# Reshaping a minibinder against a bacterial cyclic nucleotide-binding domain

The target was a bacterial cyclic nucleotide-binding domain-containing protein, possibly just one domain of it: MLSVRKILILKKVPLFKDMTADALSILSSIAEEKVFGKSNQVFEKGDQGSSLYIIIDGSIRIHDAYDVQKASKTLAILKEGDFFGELSILGNESRSASATAVDDSVLLEIGQEPFHRMLMENFDLSKNLISTLADRIRQLTNKLQD

The starting design was this 71-residue minibinder: DAELERETAQQMALFRRLLQLAEDAEKSGTLSTKRKNEVMFYVSQGLAGVHRRLAGVLKRKRAKAAARARQ

Here is the predicted structure of the unmutated complex.
């Protein structure tokens, strides 16, 4: 992927909203493109994960069981512009759920250490991360009421 | 249950309050940007913990419902 195109794609990701051109350039240099075919697993619950992923094309199912076809075990369906895998790198813990590609998907992978440095250096990144986590917590709270 | 929802709401309110205090303190010059970012990182870790706990509760609730459906 051309670096200019990668920066333009990153600029549209909600997690990176309001970040400077310099910060987006750094993100472009640390992000690694990963491709997953339909139904391929990105990671499994219990894995030692050290990366966060951003969906730039396709969709990812977050789930608790090995059965990709049973919606009752789905925790979330994430789409282009969403991120996942942050819980284990924020808490330095194993993956709390499995992630599987629903469609052929292209992801950007960012390692734990560079991501922590970006958080410490970029207020807007931290603000966007906190806002997204708060929204996801609200969604889980609503599901518990069902 | 209702106790879990109340405790979660209290934790979220505490984090929201800490963020507002840090932002206000930075704007007034009484807190450095570096220290504000440290507070932000600490809050993000706390939110990850809340999310993990709620997801675990949801998993157990769904497992109990599935078991009851089988009789």

Let's begin with the site. It was mostly helical, a nonpolar stretch running from the target's M120 and F123, past I130 and I137, to L144. The target's L87 and L90 lay alongside, and nearby loops offered the acidic D64 and E93. The binder laid its second helix along this surface, with support from its first.

All structures and outcomes here were computed rather than measured, with each binding change reflecting how a structure prediction model judged that variant's interface. Each round started from the running best.

## The nonpolar face from I130 to L144 of the target

In round 1, the L47I variant showed greatly reduced predicted binding. The binder's L47, in the middle of the second helix, had nestled against the target's I130, L133 and I137. With isoleucine, the model could no longer place the binder reliably. Both side chains are greasy and equal in size, so isoleucine's branch next to the backbone may have been an awkward fit.

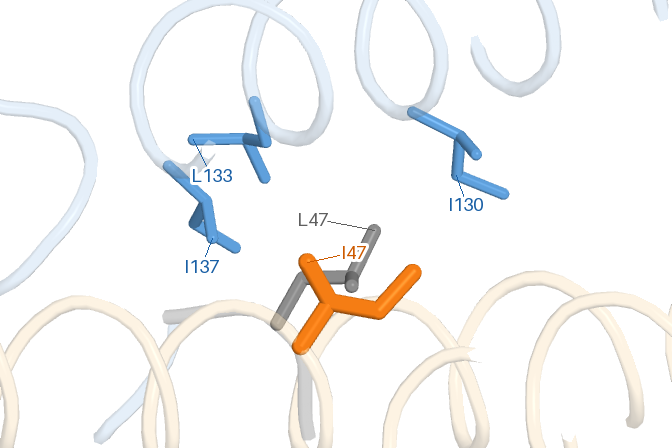
L47I is overlaid on the earlier pose beside target I130, L133 and I137, with the old side chain gray, the new one orange and the target's residues blue. Throughout, dashed lines are the polar contacts of just the one model drawn; only those that persist from model to model count as bonds in the text.

What happened to predicted binding with H51E, in round 2, was that it fell sharply. The binder's H51 had rested against the target's L87, R136, I137 and L140, while the variant had no dependable bound position. You might expect glutamate to pair with that arginine, but the other neighbors were nonpolar, and burying a charge among them probably cost too much.

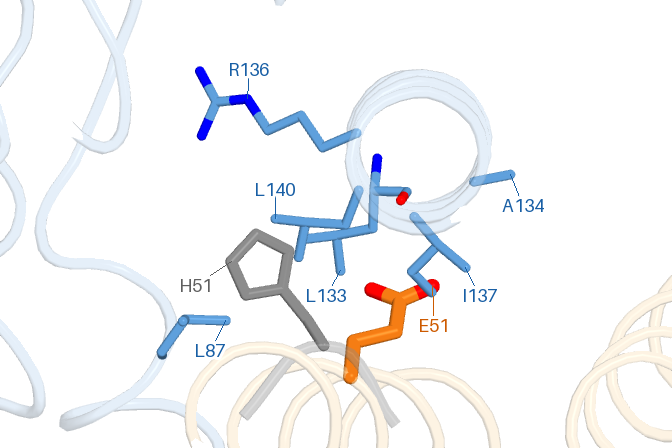
H51E is overlaid on the earlier pose among target L87, R136, I137 and L140.

In round 3, the L54V variant's modelled grip was far looser than before. The binder's L54 had leaned on the target's L140 and L144, and with valine no convincing complex emerged. Valine is shorter and less comfortable in a helix, and either property could have mattered.

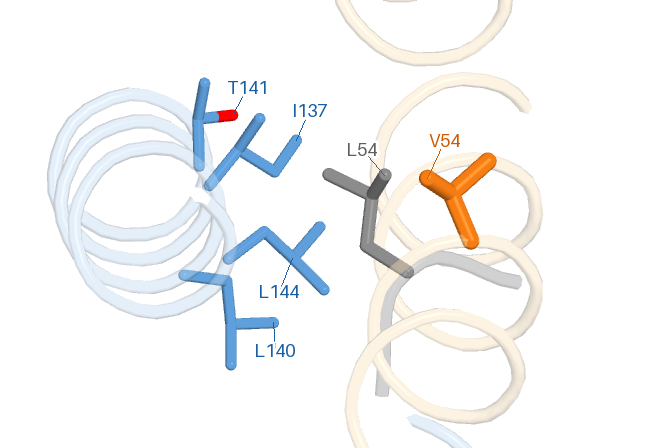
L54V is superimposed on the earlier pose near target L140 and L144.

Round 4's E5L+L19K variant showed much weaker predicted binding. On the binder's first helix, E5 had only grazed the target's Q145, while L19 had lain against the target's I130. The variant's placement was uncertain. A lysine beside that isoleucine is a plausible culprit, though this round could not separate the mutations.

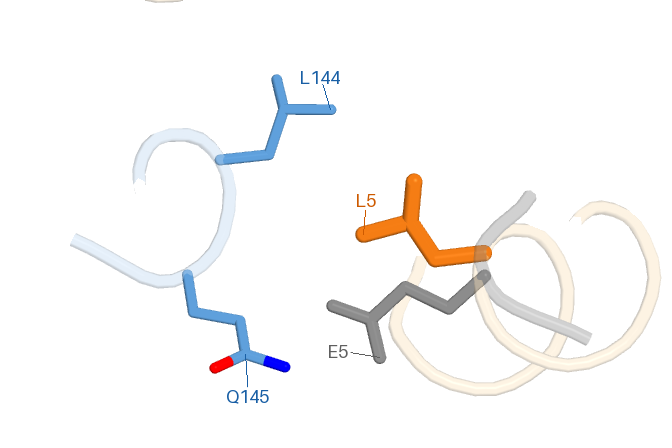
E5L is overlaid on the earlier pose beside target L144 and Q145.

## Around the target's L90

With Q45S in round 5, computed binding went down steeply. The binder's Q45 had reached from the second helix to hydrogen-bond with the backbone of the target's L90. The variant gave no trustworthy arrangement to inspect, but serine was probably too short to span that gap.

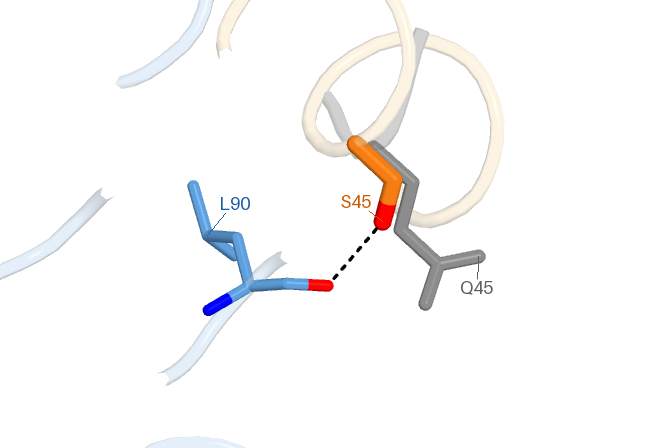
Q45S is shown beside target L90.

In round 6, the F41A+Q45L variant's predicted grip was much looser. The binder's F41 had covered the target's H116, L119 and M120. Alanine removed that ring, leucine at 45 had no amide for the bond to the target's L90, and the model could not settle on a complex. Either loss might have been enough. The starting design remained the running best.

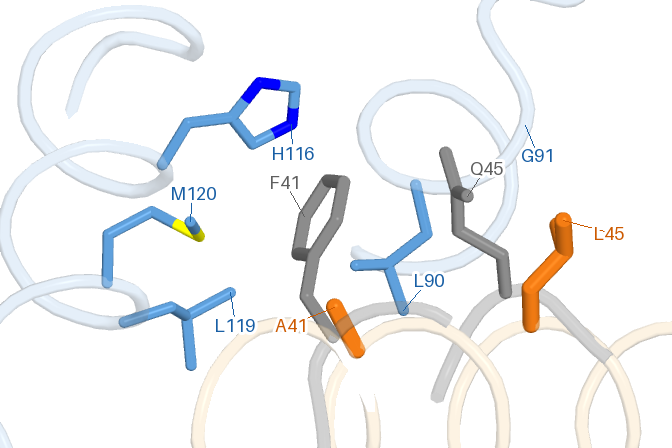
F41A+Q45L is superimposed on the earlier pose near target L90, H116, L119 and M120.

## Beside the target's L140 and Q145

In round 7, the A55I variant showed improved predicted binding and became the running best. On the binder's second helix, A55 had just brushed the target's L140, whereas isoleucine lightly touched the target's L75, L87 and S96 as well. It may have filled some spare room.

Elsewhere, binder E5 settled against target Q145, but binder H51 drew away from target L140, binder L58 left target K143, and binder K59 lost its salt bridge to target D64. These mixed changes did not fully explain the gain.

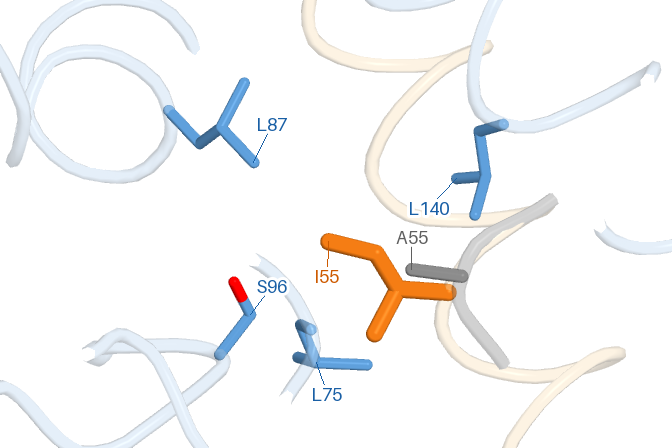
A55I is shown among target L75, L87, S96 and L140.

What happened with E5M in round 8 was that predicted binding went up, so it was carried forward with A55I. The binder's E5 had by now been touching the target's T141 and Q145, with a hydrogen bond to the latter. Methionine lay against the target's T141 and L144 instead. The benefit could have come from that nonpolar contact or simply from shedding the glutamate.

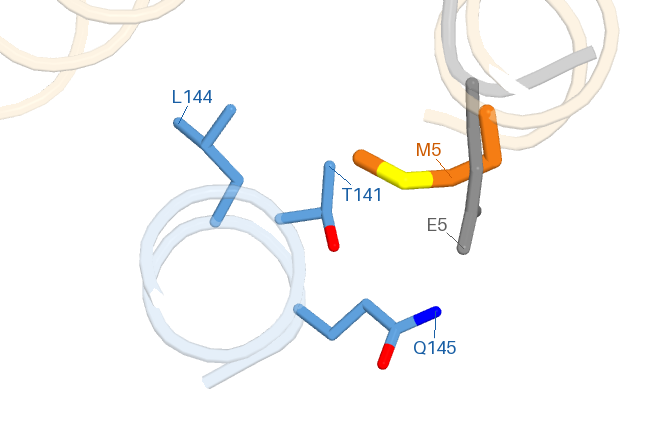
E5M is shown near target T141, L144 and Q145.

## The target's M120 patch and the surface around I130

In round 9, the F41A variant's modelled grip was far looser than that of the running best. Without the binder's ring over the target's H116, L119 and M120, no reliable bound arrangement was found. This isolated one mutation from round 6, and suggested that a methyl group was too little to cover the patch.

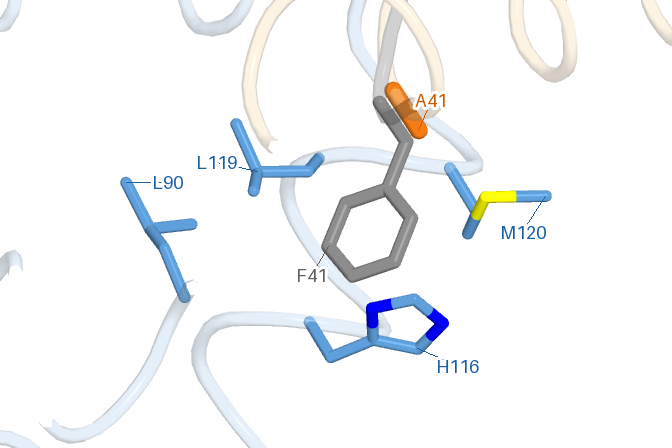
F41A is shown against target H116, L119 and M120.

Round 10's M40F+V43W variant showed sharply reduced predicted binding. On the binder's second helix, M40 had stretched across the target's F123, S126, K127 and I130, of which phenylalanine kept only F123 and I130. Tryptophan at 43 met the target's I130, as valine had.

Binder F15 and N37 picked up target I130 and F123, respectively, while binder L19 lost target I130 and binder S44 lost target L90. The added bulk may have disturbed the fit, but neither ring could be blamed individually.

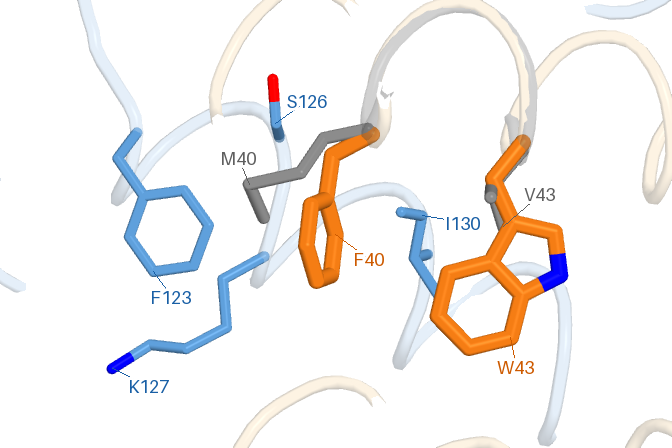
M40F+V43W is shown beside target F123, S126, K127 and I130.

With E38D in round 11, computed binding went down. The binder's E38 had pressed against the target's M120, which aspartate scarcely reached, and the binder's neighboring N37 lost its packing there too. The charge was unchanged, so the likely issue was length, with glutamate's extra methylene helping to cover the methionine.

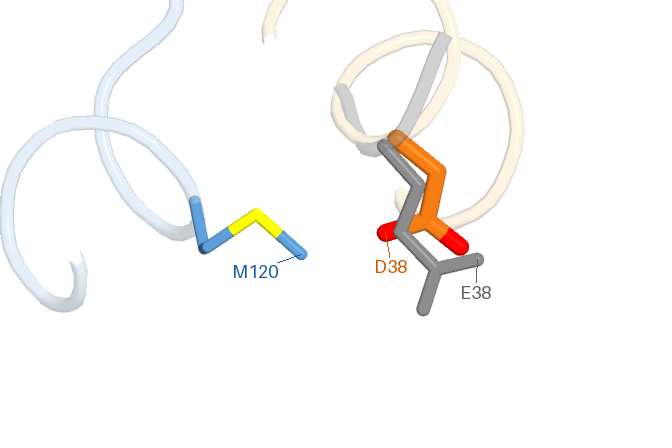
E38D is shown next to target M120.

In round 12, the L47M+R62H variant's predicted grip was looser than before. Methionine at 47 kept leucine's partners, the target's I130, L133 and I137. Farther along the helix, the binder's R62 had hydrogen-bonded to the backbone of the target's T74, whereas histidine rested on the target's K73. The lost bond may have mattered, but so may a subtler change of shape at 47.

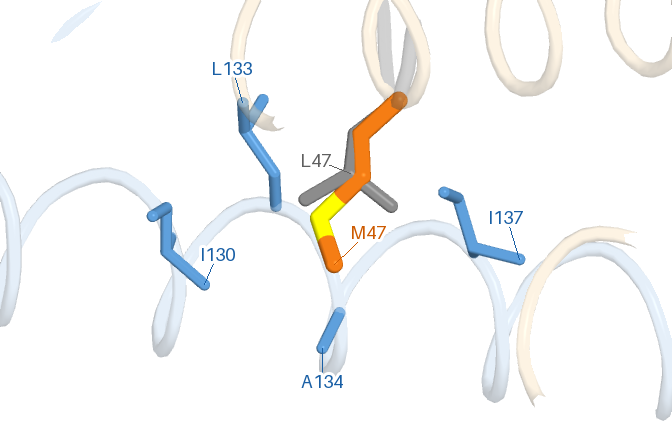
L47M is shown among target I130, L133 and I137.

In round 13, the F41L variant showed essentially unchanged predicted binding and was not kept. Leucine held on to the target's M120 while giving up H116 and L119. Set beside the alanine result, this suggested that binder position 41 needed enough nonpolar bulk to reach that methionine, and that an aromatic ring was optional.

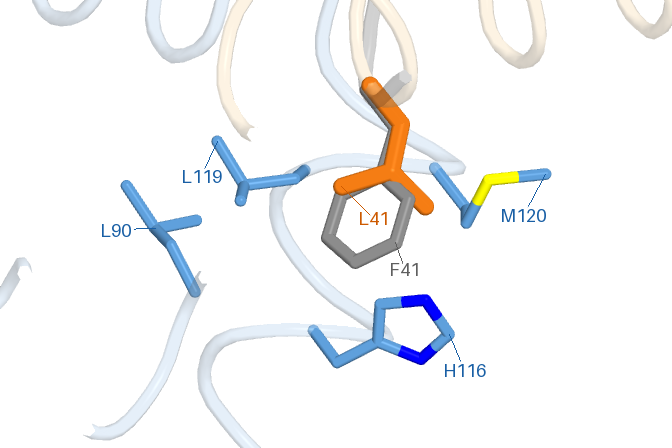
F41L is shown against target H116, L119 and M120.

## The ends of the interface

What happened to predicted binding with A65R, in round 14, was that it stayed about where it was. Far along the binder's second helix, neither alanine nor arginine made lasting contact with the target, which probably explains the indifference. Alanine stayed.

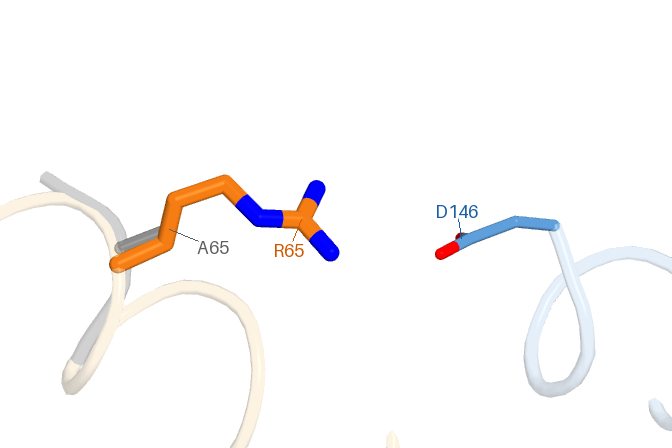
A65R is shown with target D146.

In round 15, the M5V+N37R variant's modelled grip was hardly tighter or looser, and neither mutation was kept. Valine at 5 traded the target's T141 and L144 for Q145. Arginine at 37 preserved asparagine's packing and backbone hydrogen bond with the target's M120, and also reached its E121. The binder's T8 and L54 gained contact with the target's T141. These additions brought no net benefit, though opposing effects might have cancelled.

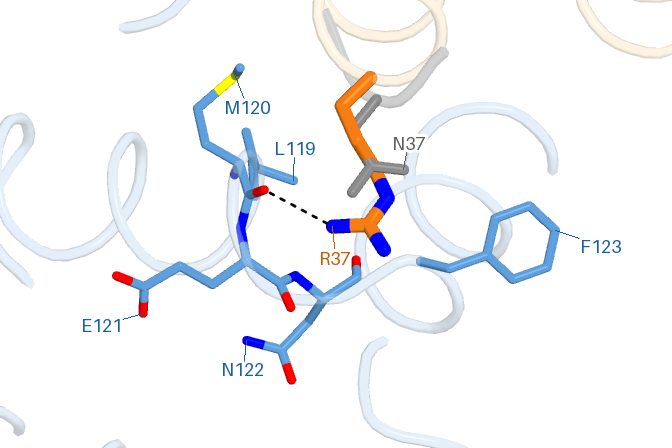
N37R is shown near target M120, E121 and F123.

Round 16's N37L+K59R variant showed improved predicted binding and became the running best. Leucine at 37 gave up the hydrogen bond to the backbone of the target's M120, but lay across M120, E121 and F123, a largely nonpolar setting that plausibly suited it.

At the helix's other end, arginine at 59 retained lysine's contact with the target's D64 and its hydrogen bond to the backbone of the target's S96. It also restored the salt bridge to D64, despite resting against the target's like-charged K45. Either mutation, or both, could have supplied the gain.

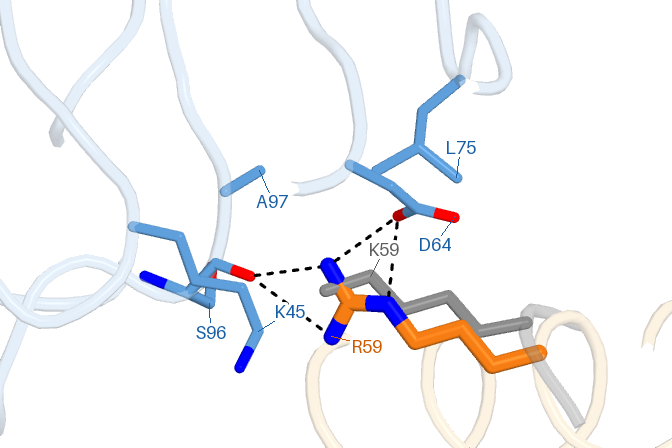
K59R is shown among target K45, D64 and S96.

With H51V+R59Y in round 17, computed binding roughly stayed put, as did the running best. Valine at 51 kept the target's L87 and exchanged its R136 for I137. Tyrosine at 59 lost the salt bridge and the bond to the target's S96, but also shed the like-charge pairing with the target's K45. It hydrogen-bonded to the target's backbone at H63 and D64, and leaned on D64 and L75.

Meanwhile, binder F41, R52 and L54 gained target L90, S96 and I137, respectively, and binder E38 and S44 lost target M120 and L90. Gains and losses may have balanced.

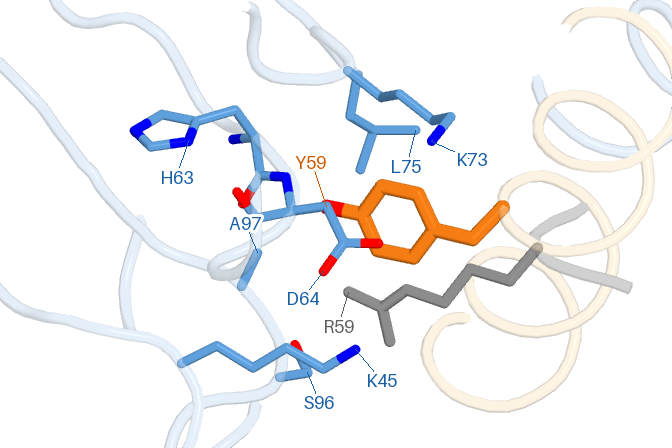
R59Y is shown near target K45, H63, D64, L75 and S96.

In round 18, the M5S variant's predicted grip was about as tight as before, and methionine was retained. Where methionine had lain against the target's T141 and L144, serine only skimmed T141 and Q145. Binder E38 also slipped off target M120. That so small a residue sufficed suggests that round 8 owed more to removing glutamate than to adding methionine.

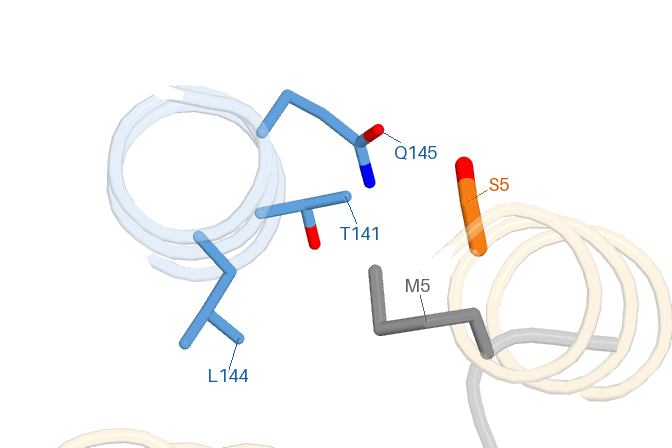
M5S is shown beside target T141, L144 and Q145.

## The interface as a whole

The overall best design carried E5M+N37L+A55I+K59R. Its interface was modelled with confidence, and its predicted binding was far better than at the start.

Here is its sequence: DAELMRETAQQMALFRRLLQLAEDAEKSGTLSTKRKLEVMFYVSQGLAGVHRRLIGVLRRKRAKAAARARQ

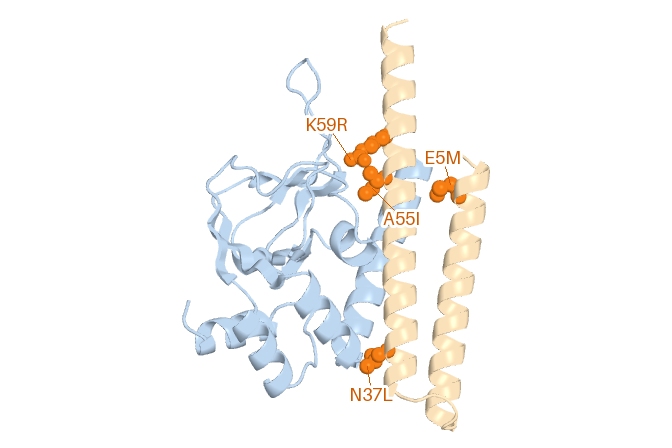
The whole final complex is shown with the target pale blue, the binder pale orange and the side chains that differ from the start as orange spheres.

So what did this target want? The predictions favored a binder helix with a closely fitted nonpolar face: phenylalanine or leucine at 41 over the target's M120, leucine at 47 against its I130, L133 and I137, and leucine at 54 against its L140 and L144. They also favored polar side chains with enough reach, namely glutamate at 38 beside the target's M120 and glutamine at 45 for the backbone of its L90.

Around that core, the predictions preferred isoleucine to alanine at binder position 55, an uncharged residue at 5, and leucine at 37 together with arginine at 59. They argued against shortening binder residues 38, 45 or 54, and against alanine at 41, isoleucine at 47 or glutamate at 51. E5L+L19K, M40F+V43W and L47M+R62H were disfavored as pairs. Above all, they favored preserving the shape of the central contacts and tuning the edges.